# Mutating an antibody against human RBM26

The target was human RNA-binding protein 26 (RBM26), represented by this segment: TKLELRKVPPELNNISKLNEHFSRFGTLVNLQVAYNGDPEGALIQFATYEEAKKAISSTEAVLNNRFIKVYWHRE

The site lay mostly on loops. The binder was an antibody Fv, which began as: VH: QVQLQESGAGLVKPSETLSLTCGVAGGSFSGYYWSWIRQPPGKGLEWIGEIYRSGSTNYNPSLKSRVTISVDTSKSQFSLKLSSVTAADTAVYYCARLGYSYFPSWGYFDYWGQGTLVTVSS VL: DIQMTQSPSILSASVGDRVTITCRASQSISSWLAWYQQKPGKAPTLVIYDASSLESGVPSRFSGTESGTEFTLTISSLQPDDFATYYCQQYDSYPLTFGQGTKLEIK

On the target, the site comprised loop residues K7, E40, T59, A61, N64, N65, R66 and F67, plus K69 on a strand. Target residues appear without a prefix, while H: and L: mark the antibody's heavy and light chains, each numbered sequentially rather than by an antibody scheme. All structures were modelled, and every verdict on binding was a prediction from those models, not a measurement. Each variant was built on the best design so far, the reference, and compared with it.

## H:W34->L, H:R53->H and H:N58->S

The first variant shortened three side chains across CDR-H1 and CDR-H2. The starting antibody could not be placed reliably on the target, so the old residues had no assignable partners.

The variant ranked just as poorly as the start and was dropped. Its placement was uncertain too.

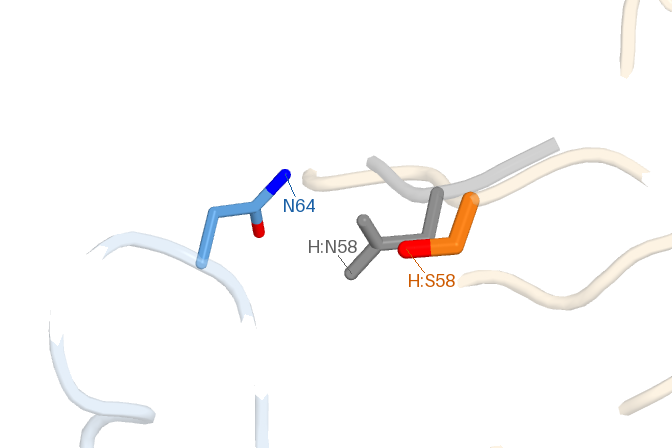
H:N58->S is shown with target N64, with the old side chain in gray, the new one in orange and the target in blue. Only one of the repeated predictions is pictured each time, with dashes for its possible hydrogen bonds; the text counts only contacts that most of the models share.

## H:R53->H

Here H:R53->H came alone, trading a long, positive CDR-H2 arginine with no known partner for a mostly neutral ring.

Predicted binding stayed equally poor. No dependable pose emerged, and the start remained the reference.

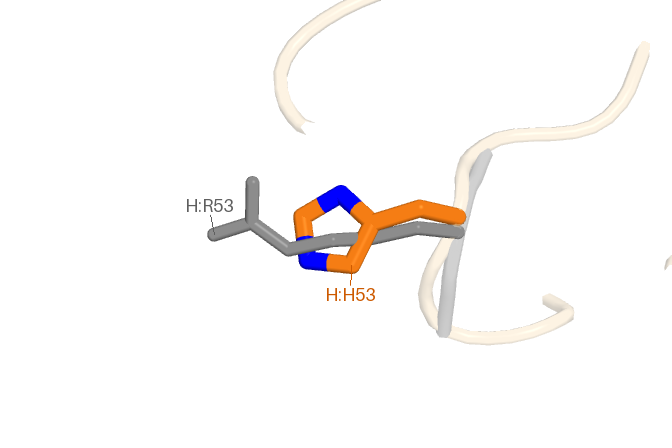
H:R53->H is shown with the old binder laid onto the new pose and no target residue close enough to draw.

## H:R53->H and H:S54->R

The same histidine was paired with an arginine in place of the neighbouring serine, moving a positive charge one step along CDR-H2. Neither old residue had defined contacts.

This pair ranked slightly higher and became the reference. Since histidine alone had made no difference, H:R54 probably contributed, but the pose was still too uncertain to say how.

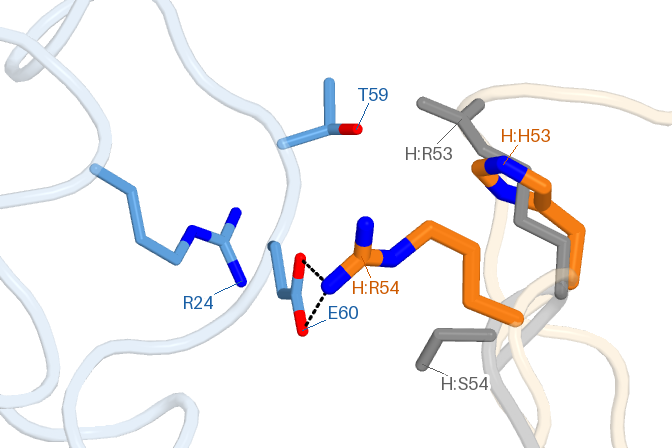
H:S54->R and H:R53->H are shown with target R24, T59 and E60.

## H:R54->S and L:S30->D

This variant returned H:R54 to serine and put an acid into CDR-L1. What the old residues touched was unresolved.

The calculation disfavored the combination, and it was discarded. Losing the arginine may have mattered, but neither mutation was isolated, and there were no trustworthy contacts to consult.

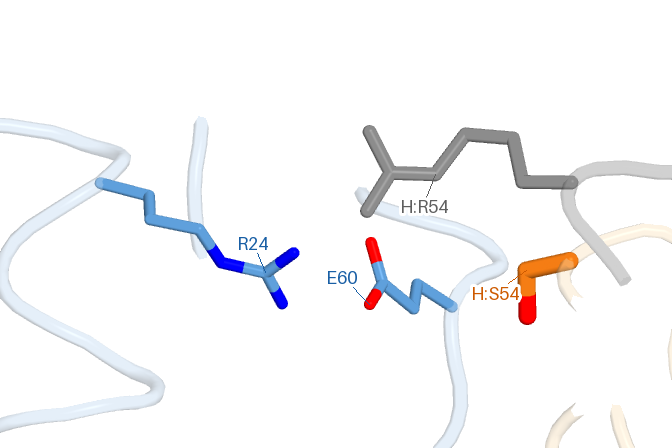
H:R54->S is shown with target R24 and E60.

## H:R54->S and L:D50->E

The same reversal came with a CDR-L2 acid lengthened by one methylene, again at positions without established partners.

Predicted binding was weaker, so the reference stood. The mutation shared with the previous variant cast suspicion on losing H:R54, although no reliable structure supported that inference.

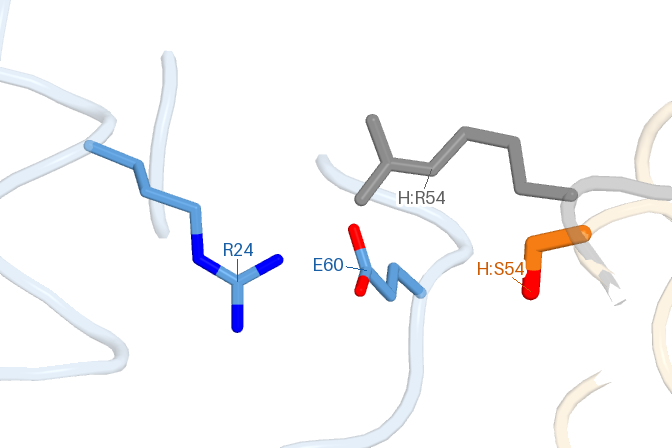
Target R24 and E60 are drawn alongside H:R54->S.

## H:R54->S, H:L98->D and H:G99->S

This time the reversal accompanied two CDR-H3 mutations, replacing a hydrophobic leucine with an acid and a flexible glycine with serine. The old contacts were still unknown.

The variant ranked about level with the reference and was not kept. The CDR-H3 pair might have offset the loss of arginine, but the antibody's position remained unsettled.

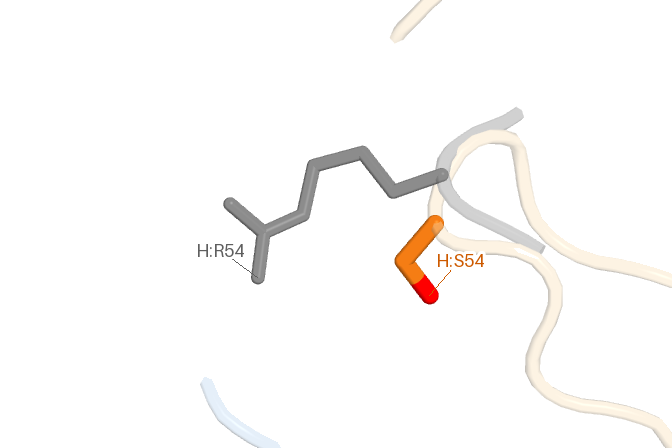
H:R54->S is shown with the old binder overlaid on the new pose and no target residue within drawing range.

## H:S105->E and L:S93->R

Two serines, neither with an identifiable partner, gave way to charged residues: glutamate in CDR-H3 and arginine in CDR-L3.

This variant outperformed the reference in silico and replaced it. The model now had a credible pose, in which H:E105 formed a salt bridge with target K69, and L:R93 another with target E40. Two complementary charge pairs plausibly fixed the antibody's orientation in a way that short, neutral serines could not. Because they arrived together, neither could take sole credit.

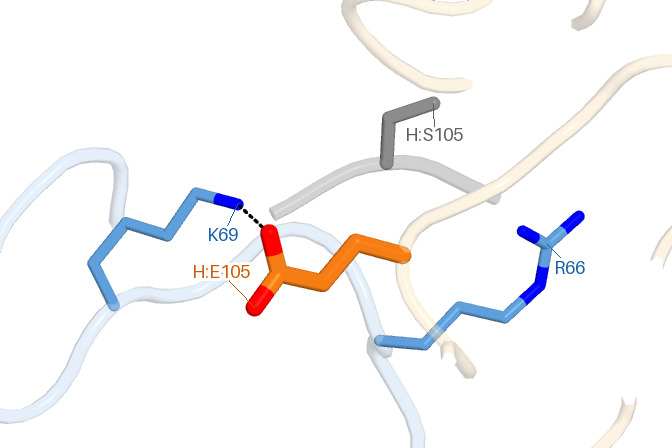
H:S105->E is shown with target R66 and K69, with the old binder laid onto the new pose.

## H:L98->G and H:E105->D

Both mutations trimmed CDR-H3. H:L98, which only grazed target R66, lost its side chain, while the acid bridging to target K69 became one methylene shorter.

Predicted binding was far stronger, and both mutations were carried forward. H:G98 made a backbone hydrogen bond to R66, and H:D105 kept the bridge to K69. The backbone of H:P104 also gained a hydrogen bond to K69, although L:Y94 lost one to R66. Together, the smaller residues probably let the loop's main chain settle against the two basic target residues.

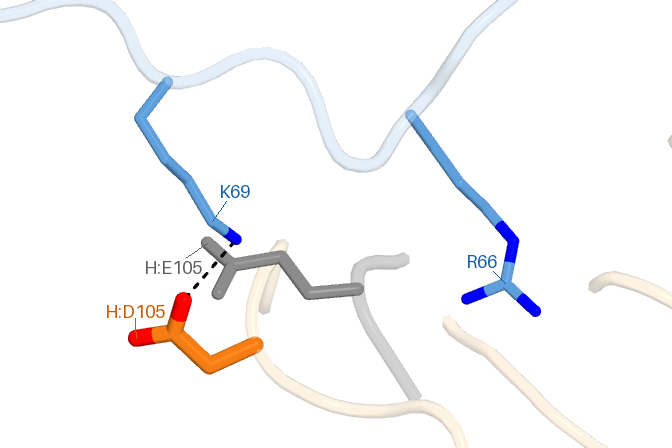
H:E105->D is shown with target R66 and K69.

## H:G99->K and L:D92->Q

In CDR-H3, lysine replaced a glycine that lightly brushed target R66. In CDR-L3, neutral glutamine replaced an aspartate that held target K7 through both a salt bridge and a backbone hydrogen bond.

The variant ranked far lower and was rejected. It could no longer be docked with confidence. A new positive charge near R66 and a missing negative one near K7 were both plausible causes, as was crowding where the glycine had been.

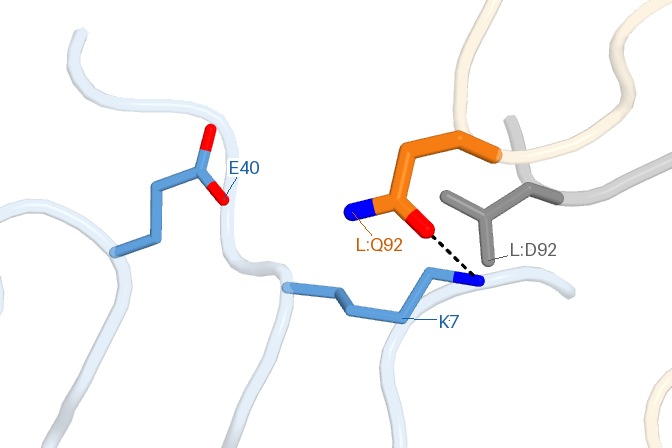
L:D92->Q is shown with target K7 and E40.

## H:R54->S and H:D105->E

H:R54, which had no consistent target contact, became serine, and H:D105, the partner of target K69, was lengthened to glutamate again.

These mutations were expected to hurt slightly and were left behind. The salt bridge survived, but hydrogen bonds from H:S56 to target N64 and from the H:P104 backbone to K69 disappeared. Either acid could evidently reach the lysine. The shorter may have positioned the loop better, though the CDR-H2 mutation could also have explained the difference.

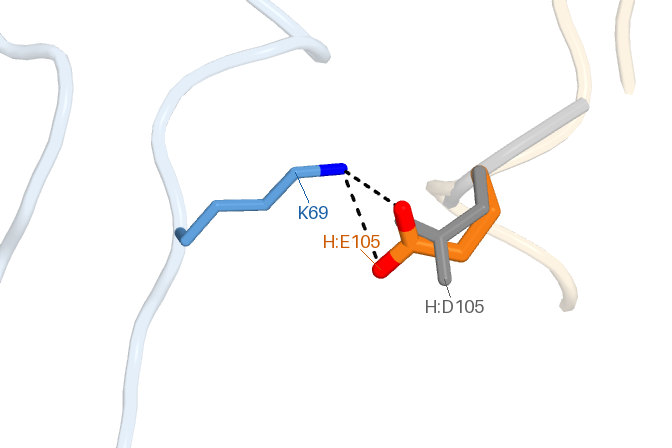
H:D105->E is shown with target K69.

## H:F103->Y and L:S30->D

This variant added a hydroxyl to a CDR-H3 ring and revisited the acid in CDR-L1. Neither old residue touched the target steadily.

The calculation slightly favored the pair, making it the new reference. L:D30 formed a salt bridge with target K7, while L:D92 kept its own bridge but lost its backbone hydrogen bond to that lysine. H:Y103 found no lasting partner. A second acid at K7 was therefore the more visible explanation, though it was not tested alone. The same mutation had earlier appeared in a disfavored variant, with a different companion and no settled pose.

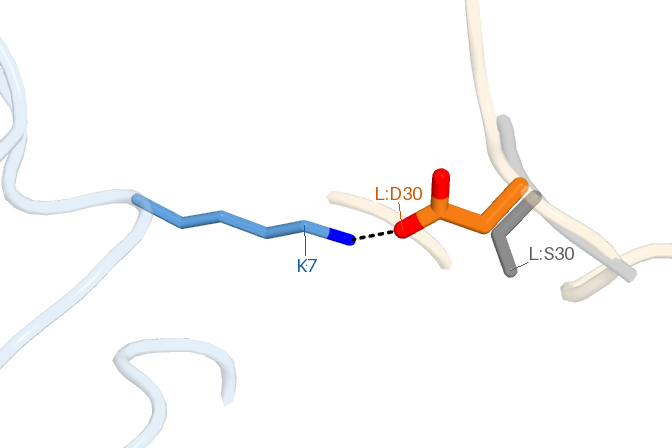
L:S30->D is shown with target K7.

## H:Y100->F and H:P104->T

Within CDR-H3, H:Y100, which lacked a stable target contact, lost its hydroxyl. H:P104, in only glancing contact with target R66 and K69 in this reference, became threonine.

The variant slightly underperformed in silico and was set aside. Yet H:T104 made a backbone hydrogen bond to K69, and L:D30 gained a salt bridge to target R6. The contacts did not explain the result; perhaps proline's rigidity had helped shape the loop.

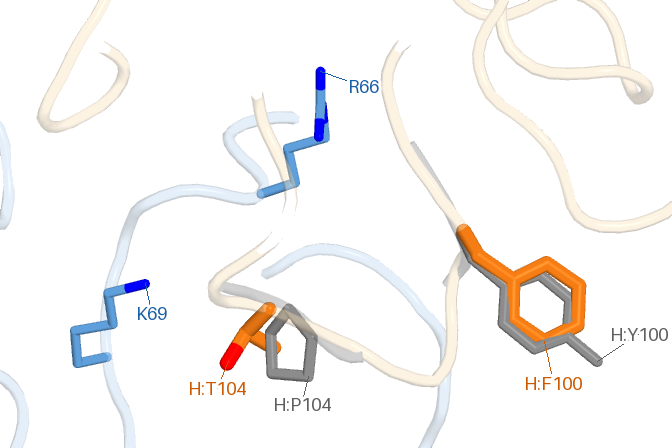
H:P104->T and H:Y100->F are shown with target R66 and K69.

## H:G98->S and H:Y100->F

The same phenylalanine, at a position with no regular partner, was combined with serine in place of H:G98, whose backbone bonded to target R66.

Predicted binding was essentially unchanged, and the reference stayed. H:S98 also hydrogen-bonded to R66. Packing against target T59 passed from H:Y102 to H:S101, the H:P104 backbone bonded to R66, and H:D105 rested against target F67. The loop seemed to accommodate a small side chain by rearranging, without net benefit.

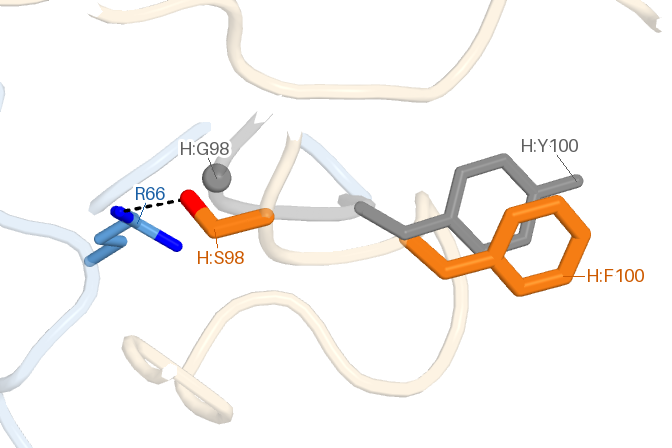
H:G98->S and H:Y100->F are shown with target R66.

## L:D92->Y

A single CDR-L3 mutation put tyrosine in place of the aspartate that lay against target K7 and paired with its charge.

It ranked lower and was not adopted. L:Y92 still leaned on K7 and made a backbone hydrogen bond to it, but the salt bridge was gone, as was the one from L:D30. This suggested that packing could not substitute for charge here, and that the bulky ring disturbed the lysine's other pairing.

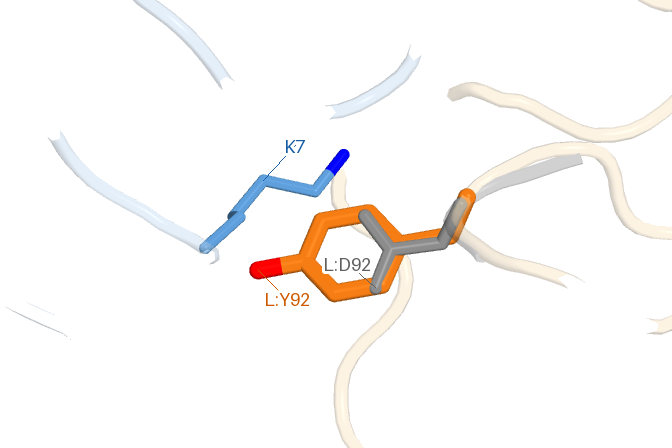
L:D92->Y is shown with target K7.

## H:R54->S, H:Y103->F and L:D30->S

Three positions reverted to their starting residues. Only L:D30 had a steady target contact, its salt bridge to K7.

Predicted binding weakened slightly, leaving the reference in place. L:S30 made no persistent contact, while L:D92 recovered its backbone hydrogen bond to K7. That fitted a modest benefit from the second acid, although the heavy-chain mutations could have contributed.

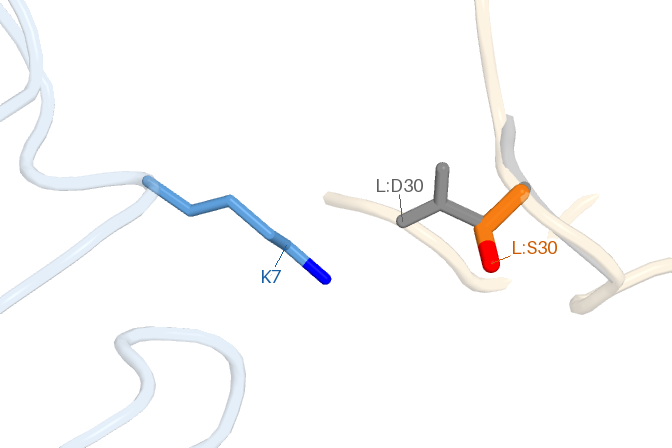
L:D30->S is shown with target K7.

## The resulting design and what the predictions favored

The best design overall was the variant that introduced H:F103->Y and L:S30->D: VH: QVQLQESGAGLVKPSETLSLTCGVAGGSFSGYYWSWIRQPPGKGLEWIGEIYHRGSTNYNPSLKSRVTISVDTSKSQFSLKLSSVTAADTAVYYCARGGYSYYPDWGYFDYWGQGTLVTVSS VL: DIQMTQSPSILSASVGDRVTITCRASQSIDSWLAWYQQKPGKAPTLVIYDASSLESGVPSRFSGTESGTEFTLTISSLQPDDFATYYCQQYDRYPLTFGQGTKLEIK

It also carried H:R53->H, H:S54->R, H:L98->G, H:S105->D and L:S93->R. Its predicted binding was far stronger than the start's, with moderate confidence in the modelled interface.

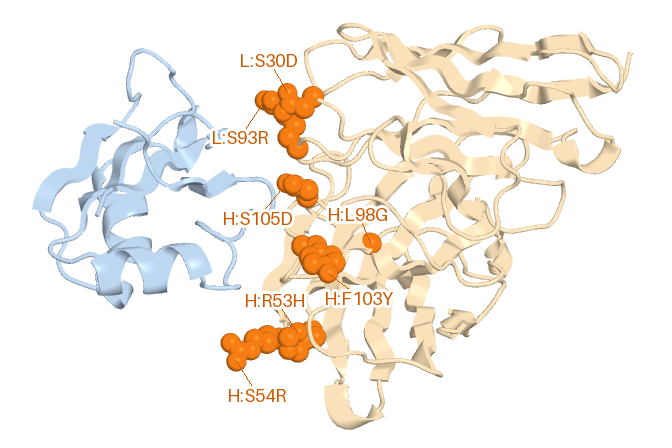
The final complex is shown with the target in pale blue, the binder in pale orange and side chains that differ from the start as orange spheres.

Above all, the predictions favored complementary charges: acids at L:D92 and L:D30 for target K7, at H:E50 for R66 and at H:D105 for K69, with the positive L:R93 facing E40. Target R66 was further held by the ring of H:Y33 and the backbones of H:G98 and H:W106, and either glycine or serine suited H:98.

Around these charges, H:S56, H:T57 and H:N58 supplied hydrogen bonds to target N64. Aromatic and hydrophobic side chains provided packing, with H:Y102 on T59, L:Y94 on N65 and F67, and L:L96 on F67, although those three were never varied.

The predictions argued most directly against replacing the acid at L:92 with a neutral ring. More tentatively, since the evidence came from combined mutations, they disfavored leucine at H:98, lysine at H:99, and the loss of H:P104 or H:R54. Extra contacts alone did not ensure a higher rank; the favored designs paired the target's charges and kept small residues where CDR-H3 approached R66 at H:98 and H:99.